The starting design is a nanobody set against a winged helix-turn-helix domain-containing protein from Gilvibacter, and it rests mostly on the target's helices.

Target sequence: MSLEIKSRIWIEKDGQTLLGHGRVQLLAAIEATGSLSAAAKSISLSYKKAWRLLDEMNTTAATPLVVTSVGGKDGGGAQLTEAGTQIVASFNHIRSECDKLLDQLSKQLPPA

Starting nanobody: EVQLVESGGGLVQAGGSLRLSCVASGIFSRLEFMAWYRQPPGNERDWVATILDGKQIYADSVKGRFTVSRDNAKNTLYLQMNSLEPEDTATYYCWDLYRKIWGQGTLVTVSS

Residues are numbered sequentially along each chain, without an antibody numbering scheme. In the binder's CDR1, Phe33 lies against the target's His21, and Arg30 forms a salt bridge with Asp103. CDR2 covers the target's His21, Gln25 and Ser42 to Ser44, while CDR3 reaches Glu31, Ala32, Asn92 and Arg95. The framework joins in, with Tyr37, Trp47 and Trp102 touching the target around Ala32 and Lys41.

All structures and binding changes here come from computation, not from experiments. Each mutant carries one replacement in the binder and is compared with the reference, the best design up to that point.

## Leu52 to phenylalanine

What does phenylalanine in place of Leu52 do? It makes a poorer predicted binder. The CDR2 leucine nestles against the target's Gln25 and Ile43, whereas the ring only grazes them, and the binder's Asp53 loses its hydrogen bond to His21. A flat, rigid ring probably fits this spot less well.

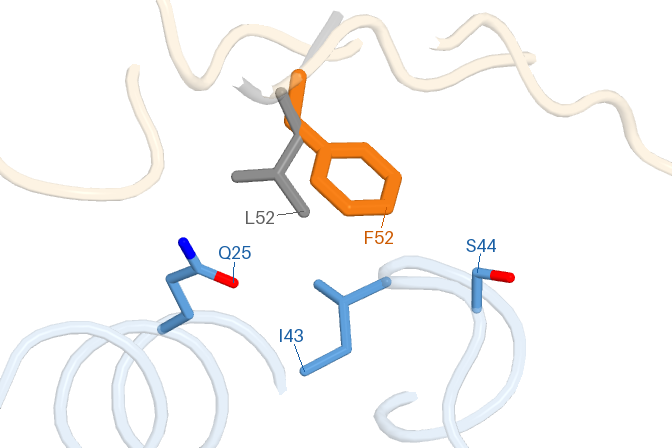
Phenylalanine (orange) in place of Leu52 (gray), with the target's Gln25, Ile43 and Ser44 in blue. Each close-up shows one of several predicted models, with close polar atoms joined by dashes; the description keeps to bonds found in a majority of the models.

## Glu32 to lysine

How does lysine in place of Glu32 fare? This CDR1 charge reversal is predicted to be damaging. Glutamate brushes the target's Lys6 and lysine brushes Asp99, which explains little, though the binder's Asp53 again loses its bond to His21.

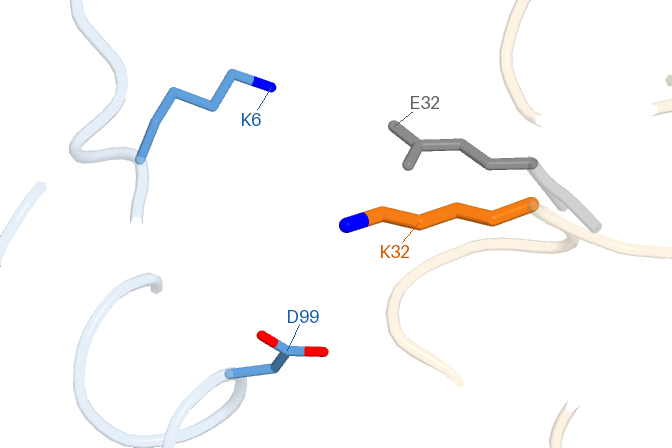
Lysine in place of Glu32, with the target's Lys6 and Asp99.

## Arg30 to serine

What happens with serine in place of Arg30? Predicted binding is about the same, so the reference stays. Arginine pairs with the target's Asp103 but also sits near the positive Lys6, while serine makes no lasting contact. Losing an attraction and a repulsion together may even out.

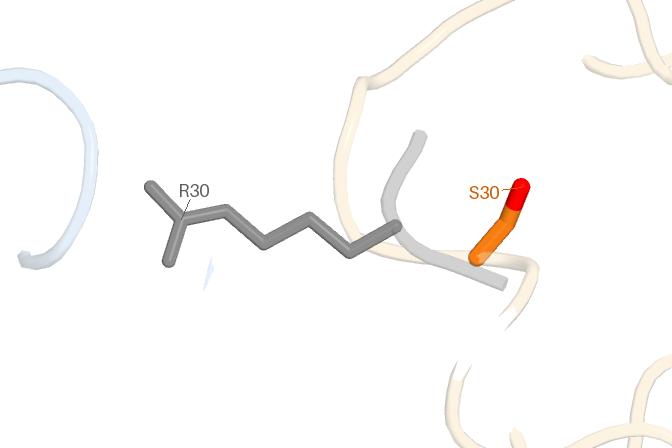
Serine in place of Arg30, with the old binder laid onto the new pose and no target residue close enough to draw.

## Asp53 to tyrosine

What about tyrosine in place of Asp53, in CDR2? The mutant is a far poorer predicted binder. Aspartate touches the target's His21 and hydrogen-bonds to it, but with tyrosine the nanobody cannot be placed reliably. The ring may be too bulky.

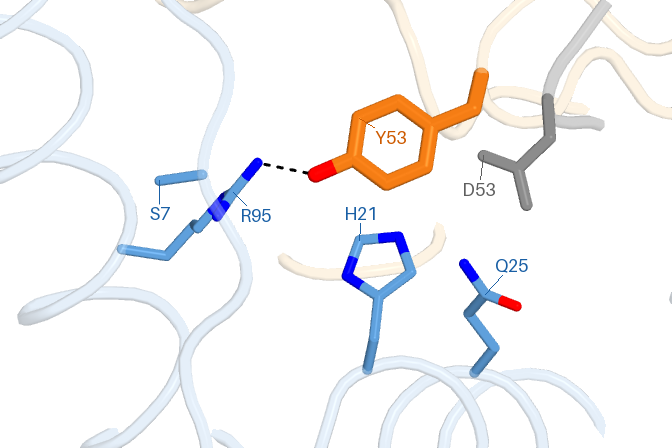
Tyrosine in place of Asp53, with the target's His21, Gln25 and Arg95.

## Asp53 to arginine

How does arginine in place of Asp53 compare? It is predicted to be damaging. The long, positive side chain only skims the target's His21, without aspartate's hydrogen bond. The binder's Lys55 gains a bond to Ser44, but Leu52 slips off Gln25.

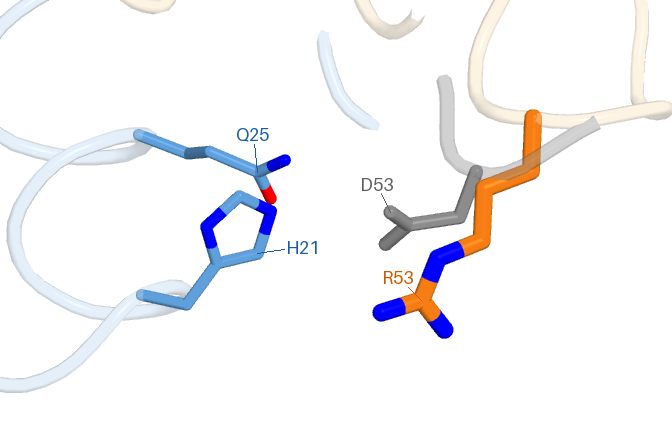
Arginine in place of Asp53, with the target's His21 and Gln25.

## Asp53 to histidine

And histidine in place of Asp53? The result is a poorer predicted binder. Histidine gives up the bond to the target's His21 and hardly reaches Gln25, although the binder's Arg30 gains a salt bridge with Asp99. Together, these mutants suggest that the site prefers something small or acidic.

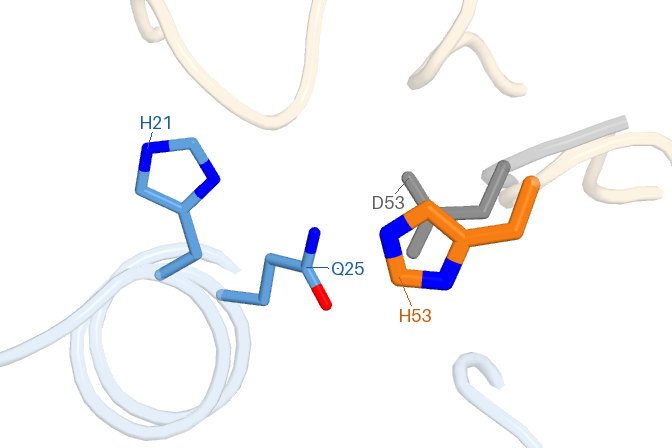
Histidine in place of Asp53, with the target's His21 and Gln25.

## Tyr98 to asparagine

What comes of asparagine in place of Tyr98, in CDR3? It is predicted to be tolerated, and the reference stands. Tyrosine's packing on the target's Asn92 and Arg95 disappears, as does its bond to the Ser96 backbone. The hydrogen bond from the binder's backbone to Asn92 survives, so the ring seems dispensable.

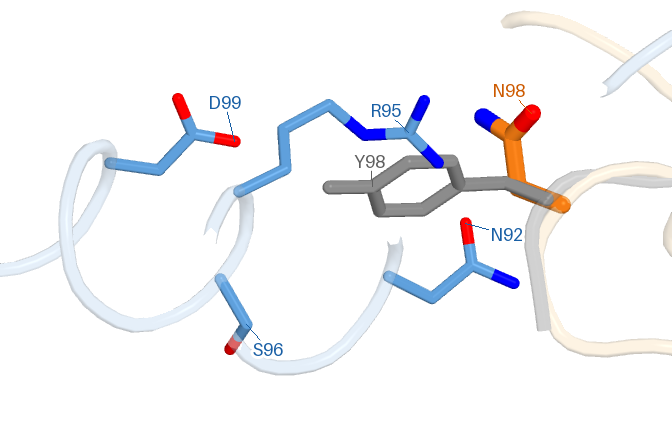
Asparagine in place of Tyr98, with the target's Asn92, Arg95 and Ser96.

## Lys100 to arginine

What does arginine in place of Lys100 bring? This mutant is a better predicted binder and becomes the reference. The CDR3 arginine keeps lysine's salt bridge with the target's Glu31 and its contact with Val88, though not with Ala28. The binder's Trp95 now leans on Glu31 too. Arginine's broad, flat charged group may hold the glutamate more favorably.

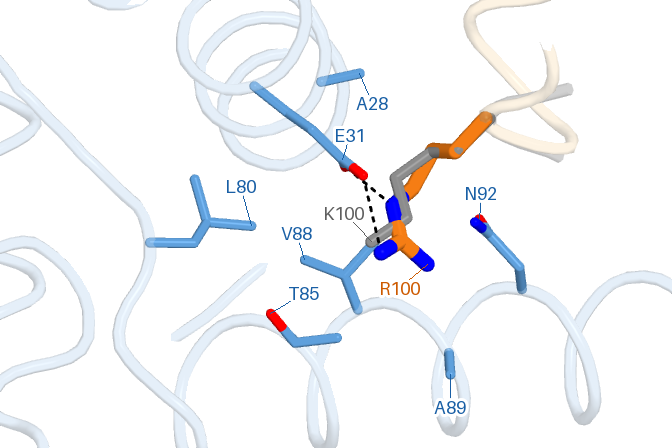
Arginine in place of Lys100, with the target's Ala28, Glu31 and Val88.

## Arg100 to glutamate

How about glutamate in place of Arg100? It is predicted to be severely damaging. The salt bridge gives way to a negative charge beside the target's negative Glu31, and the binder's Trp95 loses that contact as well. Repulsion is the likely cause.

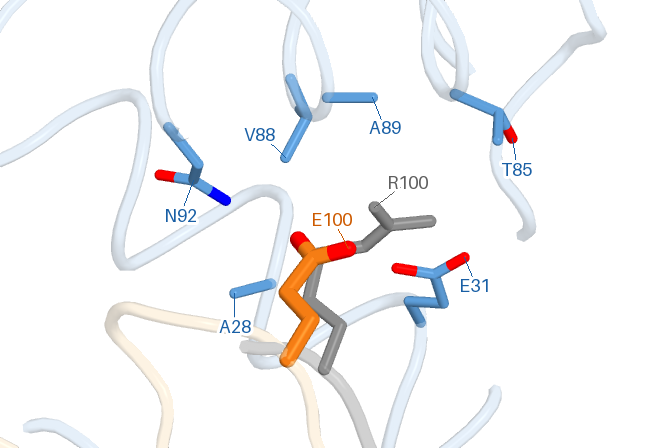
Glutamate in place of Arg100, with the target's Glu31 and Val88.

## Thr50 to isoleucine

What follows from isoleucine in place of Thr50, in CDR2? The design becomes a much poorer predicted binder, with no dependable docking arrangement. Threonine hydrogen-bonds to the backbone of the target's Ser42. Isoleucine is similarly branched but larger and lacks a hydroxyl, so it presumably cannot serve this polar contact.

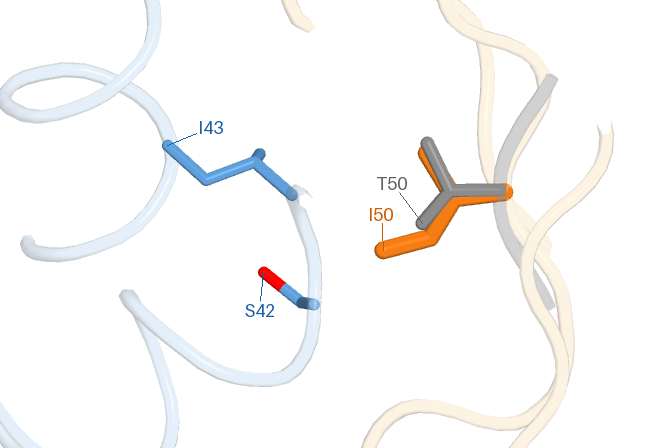
Isoleucine in place of Thr50, laid onto the earlier design's pose, with the target's Ser42 and Ile43.

## Tyr98 to phenylalanine

Does phenylalanine in place of Tyr98 change anything? Predicted binding holds about level, and tyrosine stays. The ring still lies on the target's Asn92 and Arg95 and adds Val24, and the binder's backbone bond to Asn92 persists. Tyrosine's bonds to the target backbone go, apparently at little cost.

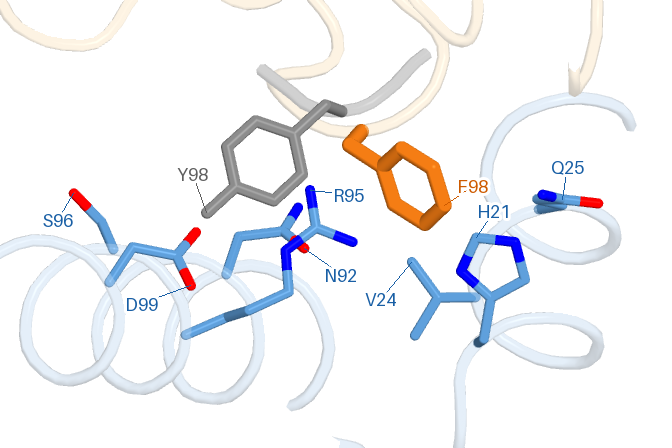
Phenylalanine in place of Tyr98, with the target's Val24, Asn92 and Arg95.

## Arg100 to asparagine

Where does asparagine in place of Arg100 lead? It gives a poorer predicted binder. Short and neutral, it forms no salt bridge and only brushes the target's Glu31 and Val88, while several binder contacts shift elsewhere. Losing the charge costs less than reversing it, consistent with Glu31 favoring a positive partner.

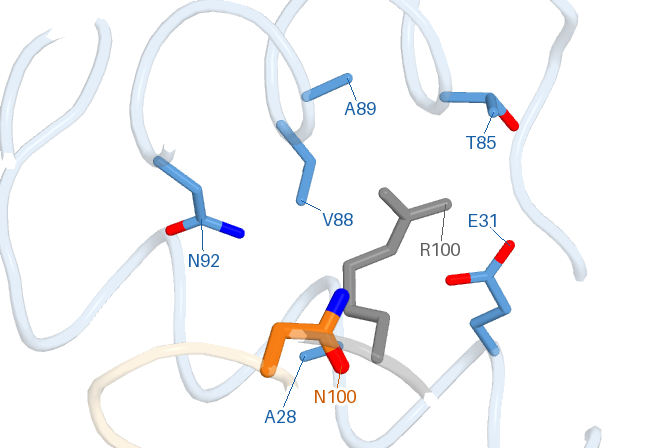
Asparagine in place of Arg100, with the target's Glu31, Val88 and Asn92.

## Arg30 to proline

What is the effect of proline in place of Arg30? The replacement is predicted to be tolerated but is not kept. In this reference, arginine merely sits near the like-charged Lys6 of the target, and proline has no consistent partner. The position seems to contribute little.

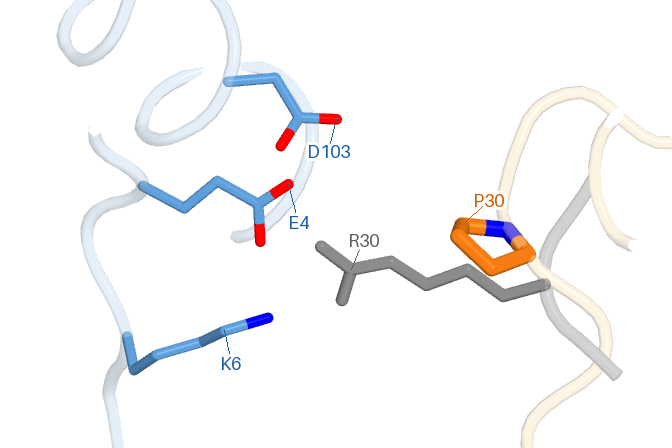
Proline in place of Arg30, with the target's Glu4, Lys6 and Asp103.

## Thr50 to arginine

How does the binder take arginine in place of Thr50? It is predicted to be highly damaging. Threonine's bond to the target's Ser42 backbone has no clear successor, since the complex cannot be modelled with confidence. As with isoleucine, a larger side chain may simply not fit.

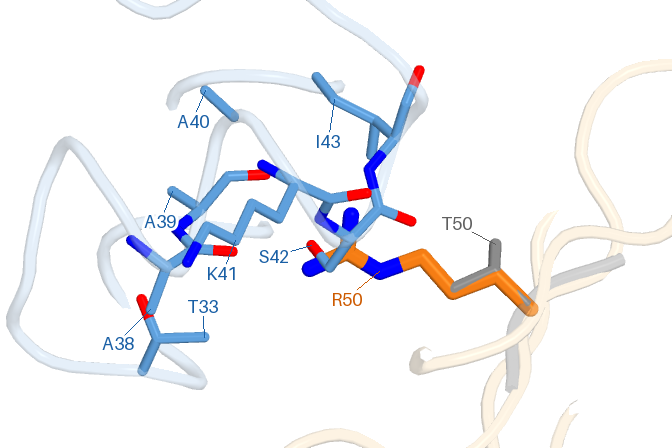
Arginine in place of Thr50, laid onto the earlier design's pose, with target residues including Lys41, Ser42 and Ile43.

## Ile57 to methionine

What about methionine in place of Ile57, in CDR2? This is a poorer predicted binder. Both side chains rest on the target's Ile43 and Ser44, and the mutant even gains contacts elsewhere, including a salt bridge from the binder's Glu44 to Lys73. The contacts do not account for the loss.

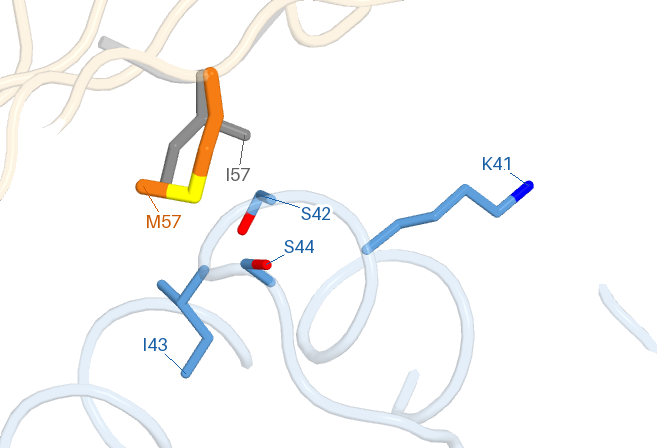
Methionine in place of Ile57, with the target's Ile43 and Ser44.

## Phe33 to tryptophan

What happens with tryptophan in place of Phe33? It is predicted to be advantageous and joins Arg100 in the reference. Phenylalanine touches only the target's His21, whereas tryptophan also covers Val24, Gln25 and Arg95. The larger ring system likely fills space between these helical residues.

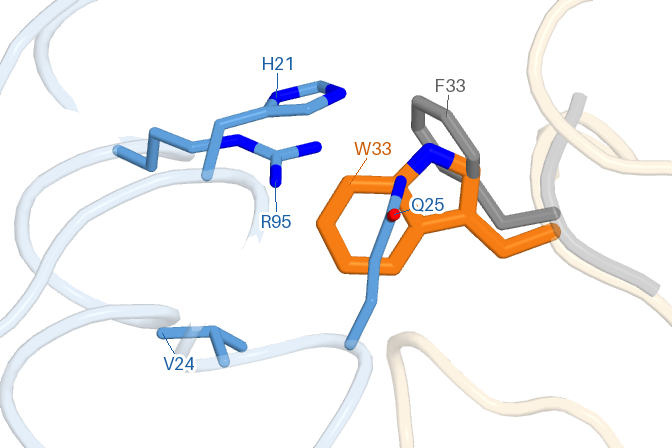
Tryptophan in place of Phe33, with the target's His21, Val24, Gln25 and Arg95.

## Arg30 to serine, alongside Trp33

How does serine in place of Arg30 fare in this setting? Predicted binding is essentially unchanged, and arginine remains. Here arginine forms salt bridges with the target's Asp99 and Asp103, and serine loses both. Even with no repulsion to offset them, these pairings appear to be worth little.

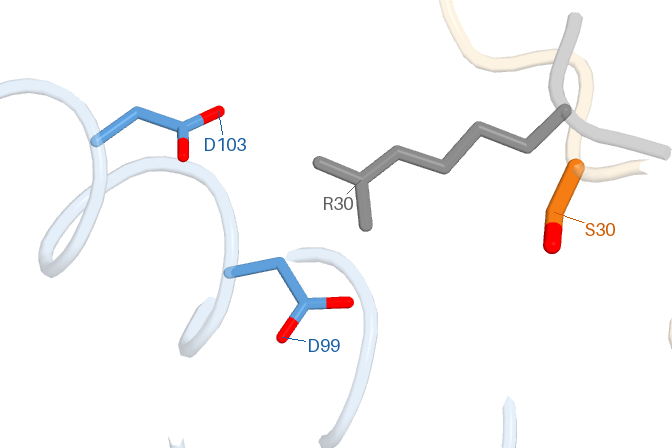
Serine in place of Arg30, with the target's Asp99 and Asp103.

## Tyr98 to threonine

What does threonine in place of Tyr98 do? It yields a better predicted binder, which takes over as the reference. Threonine keeps the backbone bond and packing with the target's Asn92, and swaps the ring's contact with Arg95 for a hydrogen bond. Neither asparagine nor phenylalanine makes that bond, so it may explain the gain. The gain comes even though the binder's Arg30 lets go of Asp103 and Asp53 loses its bond to His21.

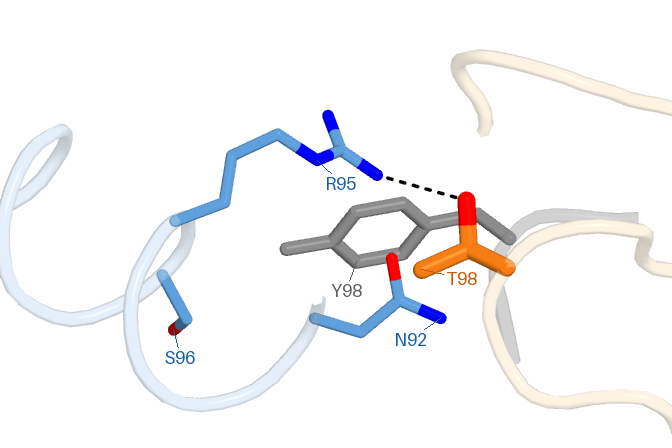
Threonine in place of Tyr98, with the target's Asn92, Arg95 and Ser96.

## Trp33 to phenylalanine

With Thr98 present, what comes of phenylalanine in place of Trp33? The reversal is predicted to be damaging. Contact shrinks back to the target's His21, while the binder's Leu97 and Thr98 lose their packing on Ala28 and Asn92. Tryptophan's wider reach seems to matter in both settings.

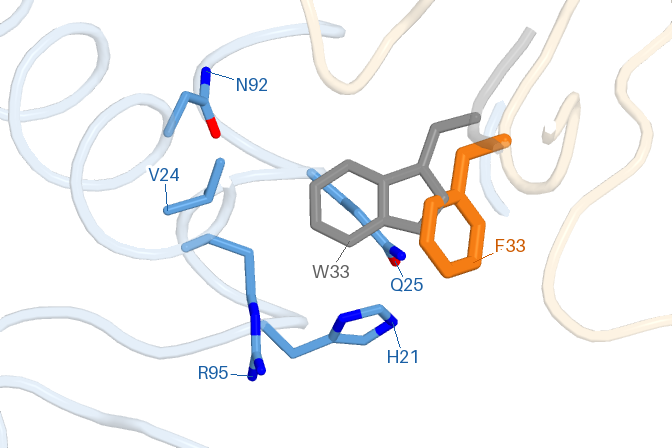
Phenylalanine in place of Trp33, with the target's His21, Val24, Gln25 and Arg95.

## What this target wants

The best design carries Trp33, Thr98 and Arg100. It is a far better predicted binder than the start, and its interface is modelled with confidence.

Final nanobody: EVQLVESGGGLVQAGGSLRLSCVASGIFSRLEWMAWYRQPPGNERDWVATILDGKQIYADSVKGRFTVSRDNAKNTLYLQMNSLEPEDTATYYCWDLTRRIWGQGTLVTVSS

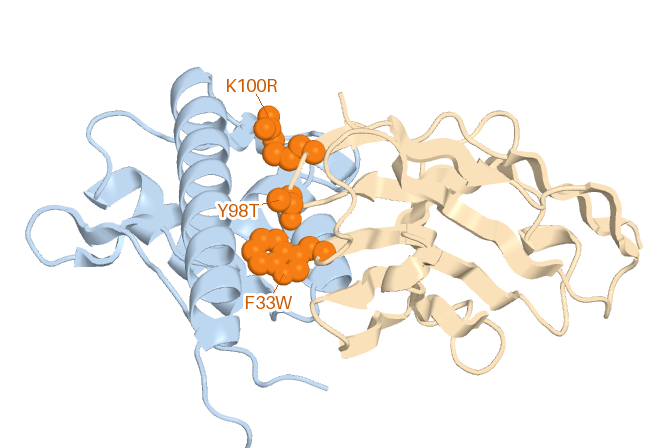
The final complex, with the target in pale blue, the binder in pale orange and the changed side chains as orange spheres.

The predictions favor a large aromatic at binder position 33, spanning the target's His21, Val24, Gln25 and Arg95. At 100 they favor a positive charge facing Glu31, preferably arginine. Position 98 accepts several side chains, all keeping the backbone bond to Asn92, but does best with threonine bonding to Arg95.

In CDR2, they favor keeping the small, polar Thr50 against the target's Ser42 backbone, and the branched, nonpolar Leu52 and Ile57 against Ile43. Asp53 beats every alternative tried, although its bond to His21 is absent from the final model. Glu32, which ends up paired with the target's Arg95, is preferred to lysine, while position 30 is forgiving. The framework contacts persist but are untested. Above all, the predictions argue against larger side chains at 50 and 53 and a negative charge at 100.